Engineer: The target is a putative TetR family transcriptional regulator from Vibrio, possibly just one domain: MRTSTQQKRTRIIEVATELFIEQGYKDTSLDQIVAICGGSKQTLYRYFSNKEGLFVEVLAHNTKTSLESAFRLFERQNESLQGTLEDFAGKYLRGICSNPILSLYRIISADFNKHDSVPNQFWQDGPVRIHQYLIEFLKTDTVSQHLDIEDADLACAQLLALIKLDYQNMALLGFEFLSDEQLNCHVSKAVKAFLALYQREK

The starting nanobody, numbered sequentially along the chain, is: EVQLVESGGGLVQAGGSLRLSCAASGSTFGSISMGWYRQAPGKQRVVVASISSGGSTIYSNSVKGRFTISRDNAKNTVYLQMNSLKPEDTAVYYCWLMKGPFEDYWGQGTQVTVSS

Backbone model:
């Protein structure tokens, strides 16, 4: 896609994000989105096929914007494994507890069921993609030099569970998120526990 | 850059089978997952199946039990065996490769048409 088309798609996605968060999926119409963005409903259909397709793009866009910086930390050179995991844990937990992510999660839970394609698409475009990346990171030589991981799928699940505890659930219920000091303390303990599970016997 | 080339699409009678393949070339080192999406006329592109570098597979509910995804790591190729095809499976099928959690590559698509 060329820049001007991509800018137009992104503007529509951003407007739709605000509307879905403010009034939910069912109460948001393509007419409302067109009224704010301009253009035509036919343009929306051409870009997104239908409201469901637009919502899937909203999910993907907000997942990327909320979590991309956490995953860029694995590209850094000359950082310790522990430091990398602690920095990742902090950014990841903040990202999954961010307002766009929480609001969209509530909409998926409330407005869709197991027969709809959206929950499956959300799972594929969010958690599955993140888990697969982390699994491959855990298999790298950088990690295997420090950790003895036989089942990287399980190790990934354990790492994320230690990071998340109940914090996303608490955030979904409206409790305040951790202070910077509380977060730093938590991620240090979470990463320490993970490394202890898999440290090499020497 | 990653290049994805699909093949194996075509016209088939309902109940029949097709095998799609997708060869990946270019900077594929470190790729995480490959798979297939499809887009029917007037519909959004949706996931069909994916397979990780370690061989773990995921299928959409609509194709579970009928489609099988597989991977040949030596050839950087992913396959989709589509059995018991229905007219509802008619779509453009896109090969997909994920190199990072937010870095996707797409093929040009191959048409699959299932006649009744």
């Amino acid at each position: 896609m060329r820049t001007s088309t991509q800018q137009k798609r992104t503007r529509i996605i951003e407007v739709a994000t605000e509307l879905f968060i403010e009034q939910g999926y069912k109460d948001t119409s393509l007419d409302q989105i067109v009224a704010i963005c301009g253009g035509s409903k036919q343009t929306l259909y051409r870009y997104f096929s239908n409201k469901e397709g637009l919502f899937v793009e909203v999910l993907a866009h907000n997942t990327k914007t909320s979590l991309e910086s956490a995953f860029r930390l694995f590209e850094r050179q000359n950082e310790s494994l522990q430091g990398t995991l602690e920095d990742f844990a902090g950014k990841y937990l903040r990202g999954i507890c961010s307002n766009p992510i929480l609001s969209l999660y509530r909409i998926i839970s409330a407005d869709f069921n197991k027969h709809d394609s959206v929950p499956n698409q959300f799972w594929q475009d969010g958690p599955v993609r993140i888990h697969q990346y982390l699994i491959e990171f855990l298999k790298t030589d950088t990690v295997s030099q420090h950790l003895d991981i036989e089942d990287a799928d399980l190790a990934c699940a354990q790492l994320l569970a230690l990071i998340k505890l109940d914090y996303q659930n608490m955030a979904l219920l409206g409790f305040e998120f951790l202070s910077d000091e509380q977060l730093n303390c938590h991620v240090s303990k979470a990463v320490k526990a993970f490394l202890a599970l898999y440290q090499r016997e020497k | 850059e990653v290049q994805l080339v699909e093949s194996g699409g075509g016209l088939v009678q309902a109940g029949g089978s097709l095998r799609l393949s997708c060869a990946a070339s270019g900077s594929t080192f470190g790729s995480i997952s490959m798979g297939w999406y499809r887009q029917a006329p007037g519909k959004q592109r949706v996931v069909v199946a994916s397979i990780s570098s370690g061989g773990s597979t995921i299928y959409s509910n609509s194709v579970k039990g009928r489609f099988t995804i597989s991977r040949d790591n030596a050839k950087n190729t992913v396959y989709l065996q589509m059995n018991s095809l229905k007219p509802e499976d008619t779509a453009v099928y896109y090969c997909w490769l994920m190199k990072g959690p937010f870095e996707d590559y797409w093929g040009q698509g191959t048409q699959v048409t299932v006649s009744s």

How does it sit?

Analyst: All structures and outcomes here are computed predictions, judged at the interface rather than measured. The nanobody lies mostly against helices. In CDR3, Phe102 packs against target Thr63, Lys64, Leu67, Glu68 and Phe71, while Asp104 forms a salt bridge with target Arg129. Ser33 in CDR1 and Ser53 in CDR2 hydrogen-bond to target Gln132 and Glu136 respectively, and framework Tyr37 to target Asp125.

Engineer: What does p.Ile32Asn/p.Ser52Arg do?

Analyst: That mutant is far less likely to bind, by the model, and has no reliable pose. Ile32 packs against target Tyr133 and Glu136, which polar asparagine may do poorly. Arginine could also crowd the spot where Ser52 grazes target Gln132.

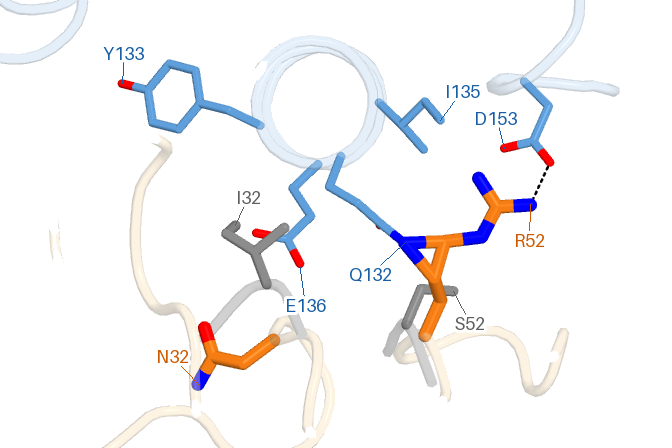
Swaps p.Ile32Asn/p.Ser52Arg near target Gln132, Tyr133 and Glu136, with old side chains gray, new ones orange and target residues blue. Dashes in these pictures mark polar contacts in a single prediction; a bond that most other predictions lack is treated as absent in the text.

Engineer: And p.Ser33Asn/p.Phe102Asp?

Analyst: Predicted binding is again far less likely, with no dependable placement. Aspartate replaces a ring lying against target Leu67 and Phe71 with a negative charge near target Glu68, plausibly a poor fit. Ser33's hydrogen bond may suffer too.

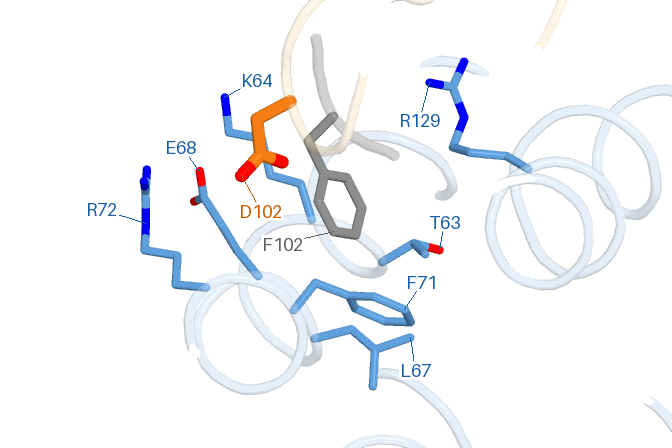
Swap p.Phe102Asp, laid onto the earlier pose, beside target Leu67, Glu68 and Phe71.

Engineer: How about p.Ile58Tyr/p.Phe102Trp?

Analyst: The model rates it more likely to bind, so it becomes the working design. In CDR2, Tyr58 trades isoleucine's packing on target Val128 for packing on target Gln124 and a hydrogen bond to target Asn120. The larger Trp102 keeps phenylalanine's contacts and reaches target Arg129. Either swap could be responsible.

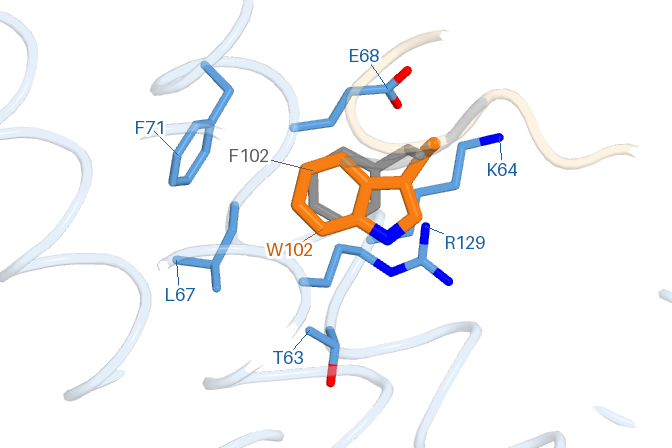
Swap p.Phe102Trp among target Leu67, Phe71 and Arg129.

Engineer: What happens with p.Ser53Leu/p.Asp104Val?

Analyst: It is far less likely to bind than the working design, by the model, and no convincing pose emerges. Valine cannot form the salt bridge to target Arg129, and leucine lacks serine's hydroxyl for target Glu136. This pair cannot show which matters.

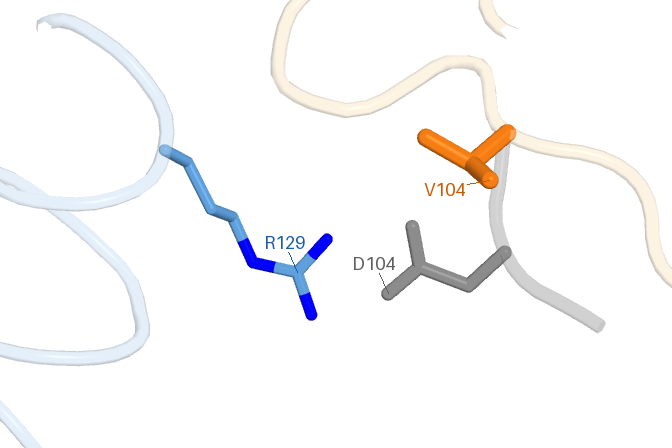
Swap p.Asp104Val beside target Arg129.

Engineer: What about p.Ser33Gly/p.Ser52Ala/p.Pro101Gly?

Analyst: Binding becomes less likely in the prediction. Pro101 packs against target Phe71 and Tyr133 and bonds through its backbone to target Arg129, whereas glycine only brushes Phe71. Gly33 loses a faint contact with target Gln132, and Ala52's new packing there apparently doesn't compensate.

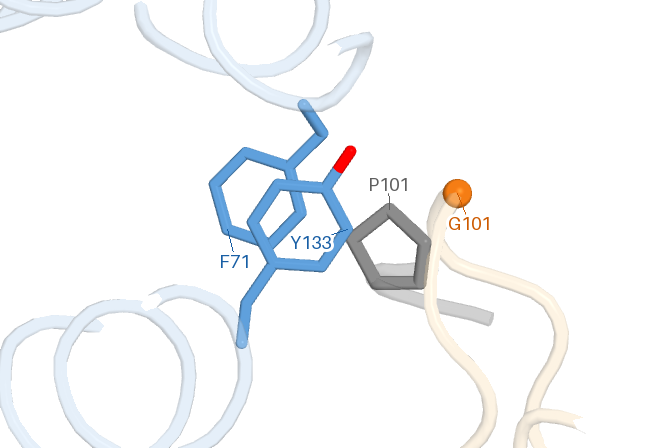
Swap p.Pro101Gly near target Phe71 and Tyr133.

Engineer: And p.Ile51Val/p.Ser53Arg/p.Asp104Arg?

Analyst: Less likely to bind, by the model, and in a different pose. Arg104 hydrogen-bonds to target Gln132 but puts a positive charge near target Arg129, probably turning attraction into repulsion. Arg53 loses the bond to target Glu136, and position 51 makes no lasting contact either way.

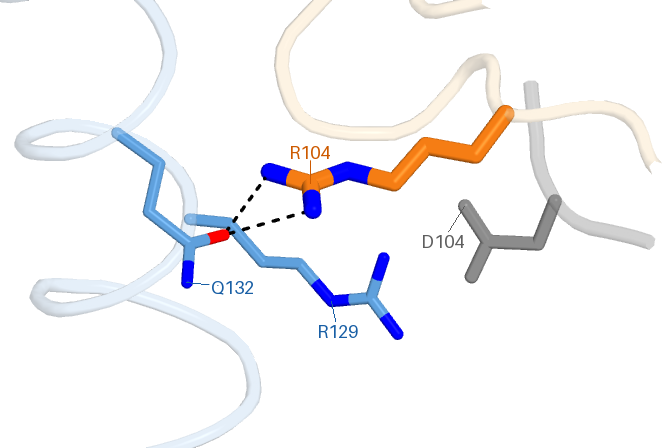
Swap p.Asp104Arg near target Arg129 and Gln132.

Engineer: How does p.Ser53Ala/p.Gly54Ala fare?

Analyst: The model finds it less likely to bind. Ala53 cannot keep the hydroxyl's bond to target Glu136, and Ala54, like glycine, only skims target Glu136 and Lys139. The likely problem is a bond lost with nothing gained.

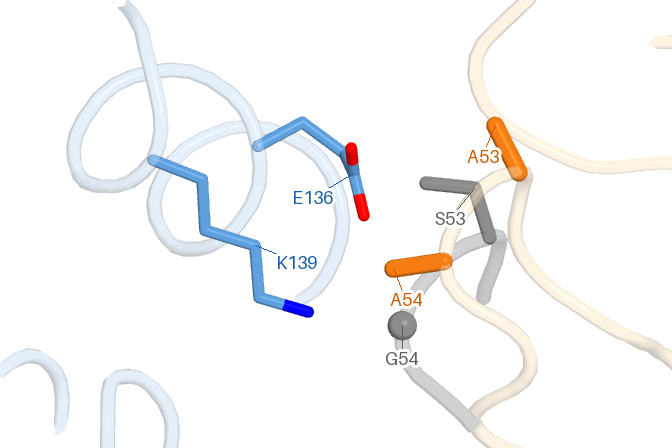
Swaps p.Ser53Ala/p.Gly54Ala beside target Glu136 and Lys139.

Engineer: What of p.Ser31Ile/p.Gly54Ser/p.Glu103Asp?

Analyst: This mutant is more likely to bind, by the model, and becomes the working design. The swaps' own contacts don't explain it: positions 31 and 103 make none consistently, and Ser54 just grazes target Lys139. The effect may be indirect. Tyr37 gains a hydrogen bond to target Arg129 and Trp96 packs against it, while Pro101 trades its backbone bond there for packing on target Ile130.

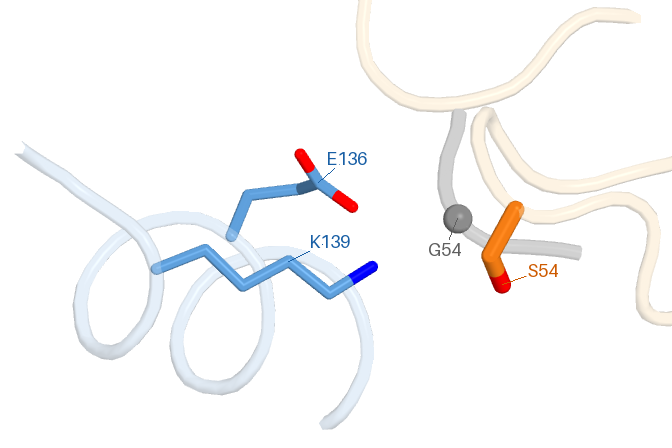
Swap p.Gly54Ser near target Glu136 and Lys139.

Engineer: And p.Ser53Tyr/p.Trp96Gln/p.Trp102Tyr?

Analyst: Its predicted chance of binding is far lower. Tyr53 loses the bond to target Glu136, Gln96 leaves target Arg129, and Tyr102 keeps most of tryptophan's packing but misses target Ile130. The pose shifts and Tyr37 loses its bonds to target Asp125 and Arg129, so the damage looks widespread.

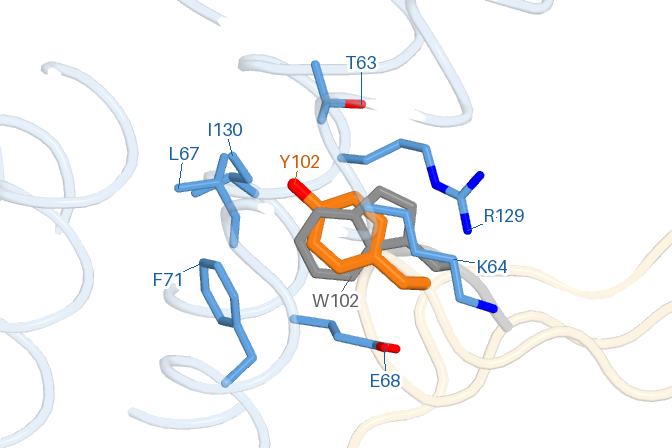
Swap p.Trp102Tyr among target Leu67, Phe71 and Ile130.

Engineer: What does p.Ser53Gln/p.Ser54Leu/p.Asp104Asn give?

Analyst: A mutant far less likely to bind, by the model. Neutral Asn104 hardly reaches target Arg129, and Gln53 lets go of target Glu136. In the shifted pose, Leu54 packs on target Asp141 and Ser33 bonds to Glu136, seemingly too little to offset those losses and Tyr37's broken bonds.

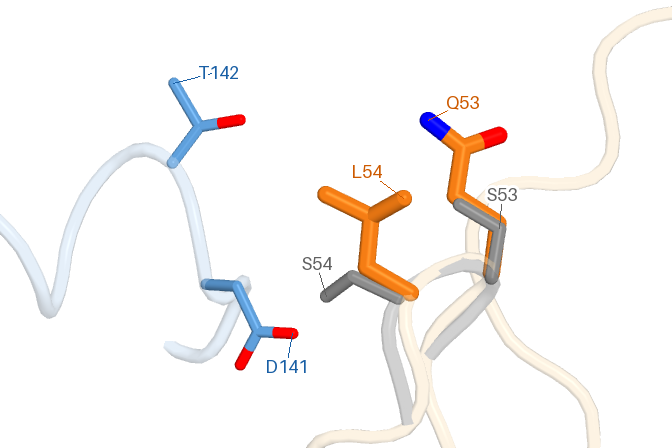
Swaps p.Ser53Gln/p.Ser54Leu near target Asp141 and Thr142, with the old binder laid onto the new pose.

Engineer: How about p.Tyr58Ile/p.Pro101Leu?

Analyst: The model makes binding far less likely. Leu101 keeps proline's packing and adds contact with target Arg129. Ile58, however, loses the bond to target Asn120 and only brushes target Gln124, and several framework hydrogen bonds disappear. That points toward position 58 without isolating it.

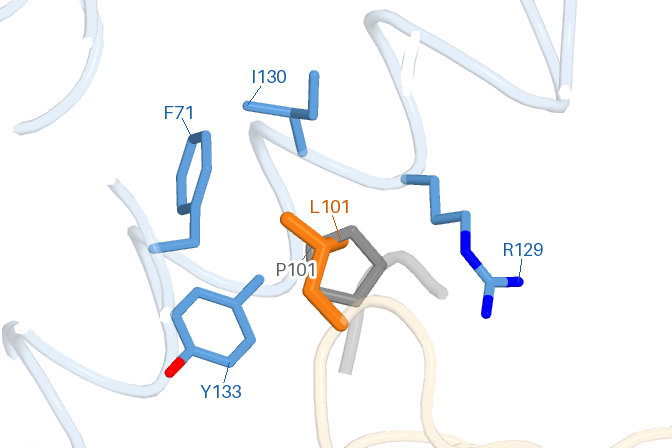
Swap p.Pro101Leu among target Phe71, Arg129, Ile130 and Tyr133.

Engineer: And p.Tyr58Phe/p.Trp102Phe/p.Asp104Asn?

Analyst: Also far less likely to bind, by the model. Phe102 retains tryptophan's contacts, but Phe58, with no hydroxyl, no longer holds the target. Asn104 reduces the salt bridge with target Arg129 to a hydrogen bond. The pose shifts, and these polar losses presumably outweigh Ser54's new bonds to target Glu136.

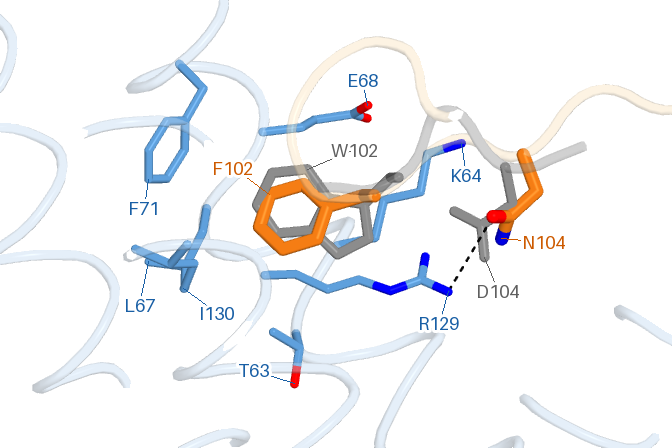
Swaps p.Trp102Phe/p.Asp104Asn near target Leu67, Phe71 and Arg129.

Engineer: What happens with p.Ser53Leu/p.Pro101Lys?

Analyst: The prediction is that it is more likely to bind, making it the working design. Lys101 exchanges proline's hydrophobic packing for a salt bridge with target Glu75, despite the like charge of target Arg72 nearby. Leu53 packs against target Glu136 and bonds to it through the backbone, so no hydroxyl is needed here. Tyr37 switches to target Gln121. Leucine's acceptance casts suspicion on Val104 in the earlier pairing, although the background differs.

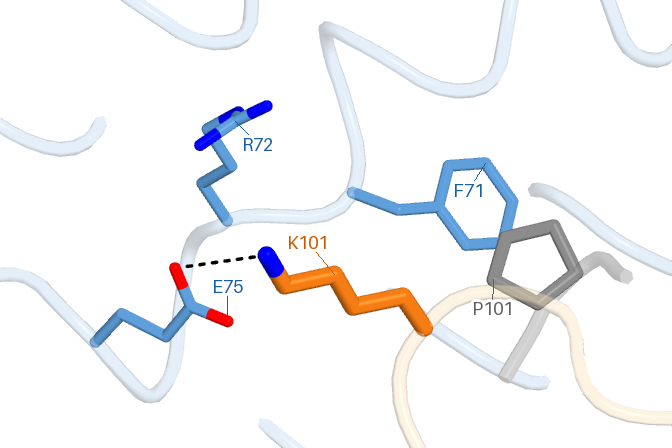
Swap p.Pro101Lys near target Arg72 and Glu75, with the old binder laid onto the new pose.

Engineer: What about p.Ser50His/p.Tyr58Phe?

Analyst: By the model, it is far less likely to bind. In the working design, CDR2's Ser50 hydrogen-bonds to target Gln124 and Gln132, but bulkier histidine merely grazes Gln132. Tyr58 bonds to target Asn120 and packs on target Trp123, Gln124 and Val128, while phenylalanine keeps only Gln124. Both hydroxyls may matter.

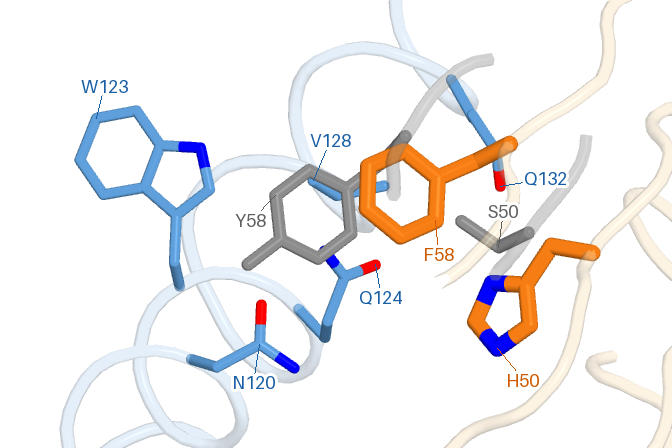
Swaps p.Ser50His/p.Tyr58Phe near target Asn120, Gln124 and Gln132.

Engineer: And p.Ser33Pro/p.Leu53Gln?

Analyst: It is about as likely to bind, by the model, so the working design stays. Gln53 preserves leucine's packing and backbone bond with target Glu136. Pro33 loses the bond to target Gln132, perhaps balanced by new contacts from Met98 to target Phe71 and from Trp102's backbone to target Lys64.

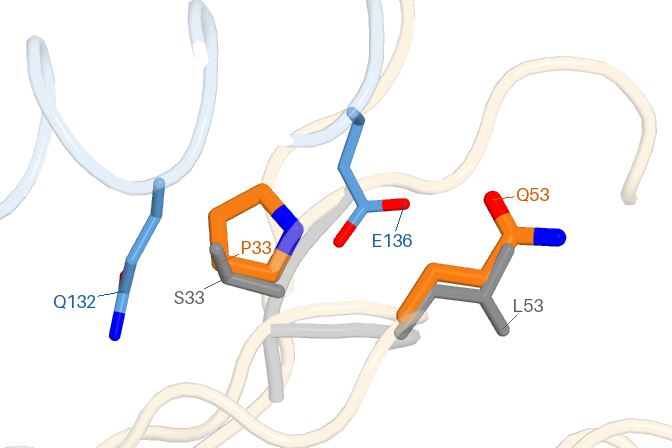
Swaps p.Ser33Pro/p.Leu53Gln beside target Gln132 and Glu136.

Engineer: How does p.Ser50Glu/p.Met98Trp fare?

Analyst: Binding is predicted to be far less likely, and the pose is uncertain. Glutamate may be too large for serine's place between target Gln124 and Gln132. In CDR3, tryptophan could crowd target Arg129, where flexible Met98 packs.

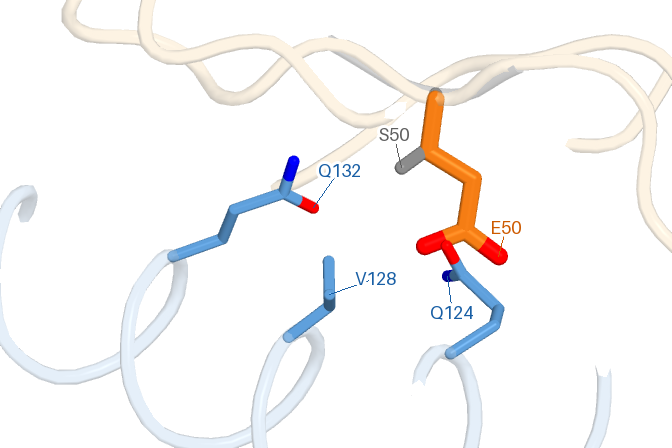
Swap p.Ser50Glu, laid onto the earlier pose, near target Gln124, Val128 and Gln132.

Engineer: What of p.Tyr58Gly/p.Asp104Tyr?

Analyst: The model rates it far less likely to bind and cannot place it reliably. Glycine removes the ring and hydroxyl serving the patch around target Asn120, and tyrosine removes the charge facing target Arg129. Either loss might suffice.

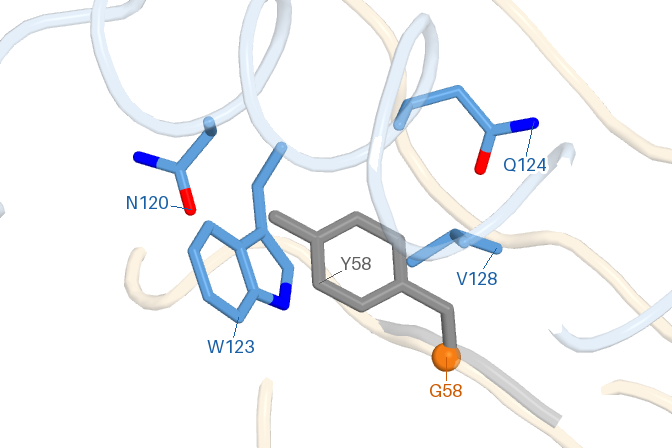
Swap p.Tyr58Gly, laid onto the earlier pose, near target Asn120, Trp123, Gln124 and Val128.

Engineer: And p.Ser33Val/p.Ser54Tyr/p.Ser56Met?

Analyst: Far less likely to bind, by the model, with no trustworthy pose. These serines hydrogen-bond to target Gln132, Glu136 and Asp153 respectively, and larger side chains probably disrupt that close network. Since a mutant with Pro33 holds level, the two CDR2 swaps are the likelier cause.

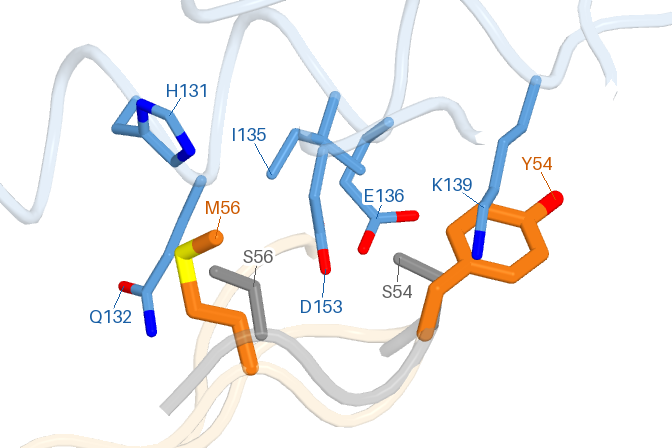
Swaps p.Ser54Tyr/p.Ser56Met near target Gln132, Glu136, Lys139 and Asp153.

Engineer: Which design comes out best overall?

Analyst: The one carrying p.Ser31Ile/p.Ser53Leu/p.Gly54Ser/p.Ile58Tyr/p.Pro101Lys/p.Phe102Trp/p.Glu103Asp. It has a confidently predicted interface and is far more likely to bind than the start, by the model.

Its sequence is: EVQLVESGGGLVQAGGSLRLSCAASGSTFGIISMGWYRQAPGKQRVVVASISLSGSTYYSNSVKGRFTISRDNAKNTVYLQMNSLKPEDTAVYYCWLMKGKWDDYWGQGTQVTVSS

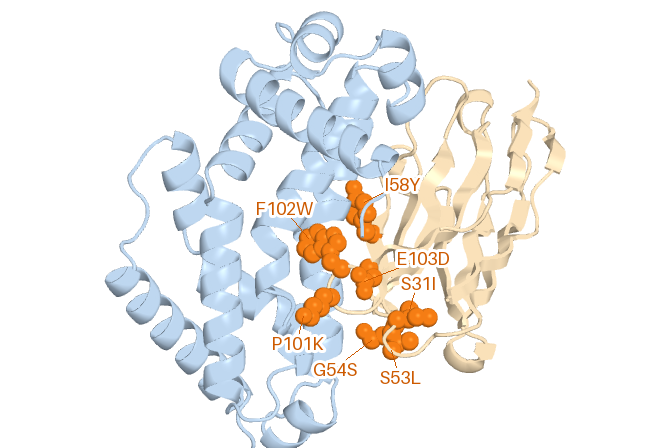
The final complex, with the target pale blue, the binder pale orange and side chains differing from the start as orange spheres.

Engineer: So what does this target want from a binder?

Analyst: The predictions favor a large aromatic at binder position 102, against target Leu67 and Phe71, and tyrosine at 58, combining packing with bonds to target Asn120. They favor complementary charges: Asp104 facing target Arg129, and Lys101 facing target Glu75. Small hydroxyl side chains suit binder positions 50, 52, 54 and 56, along the face bearing target Gln124, Gln132 and Glu136. Hydrophobic Ile32 packs on target Phe74 and Tyr133, while position 53 accepts leucine or glutamine in the final setting.

The predictions disfavor removing or reversing the charge at 104, putting an acid at 102, giving up Tyr58, and crowding those CDR2 serines. Every mutant combines swaps, so each preference remains an inference.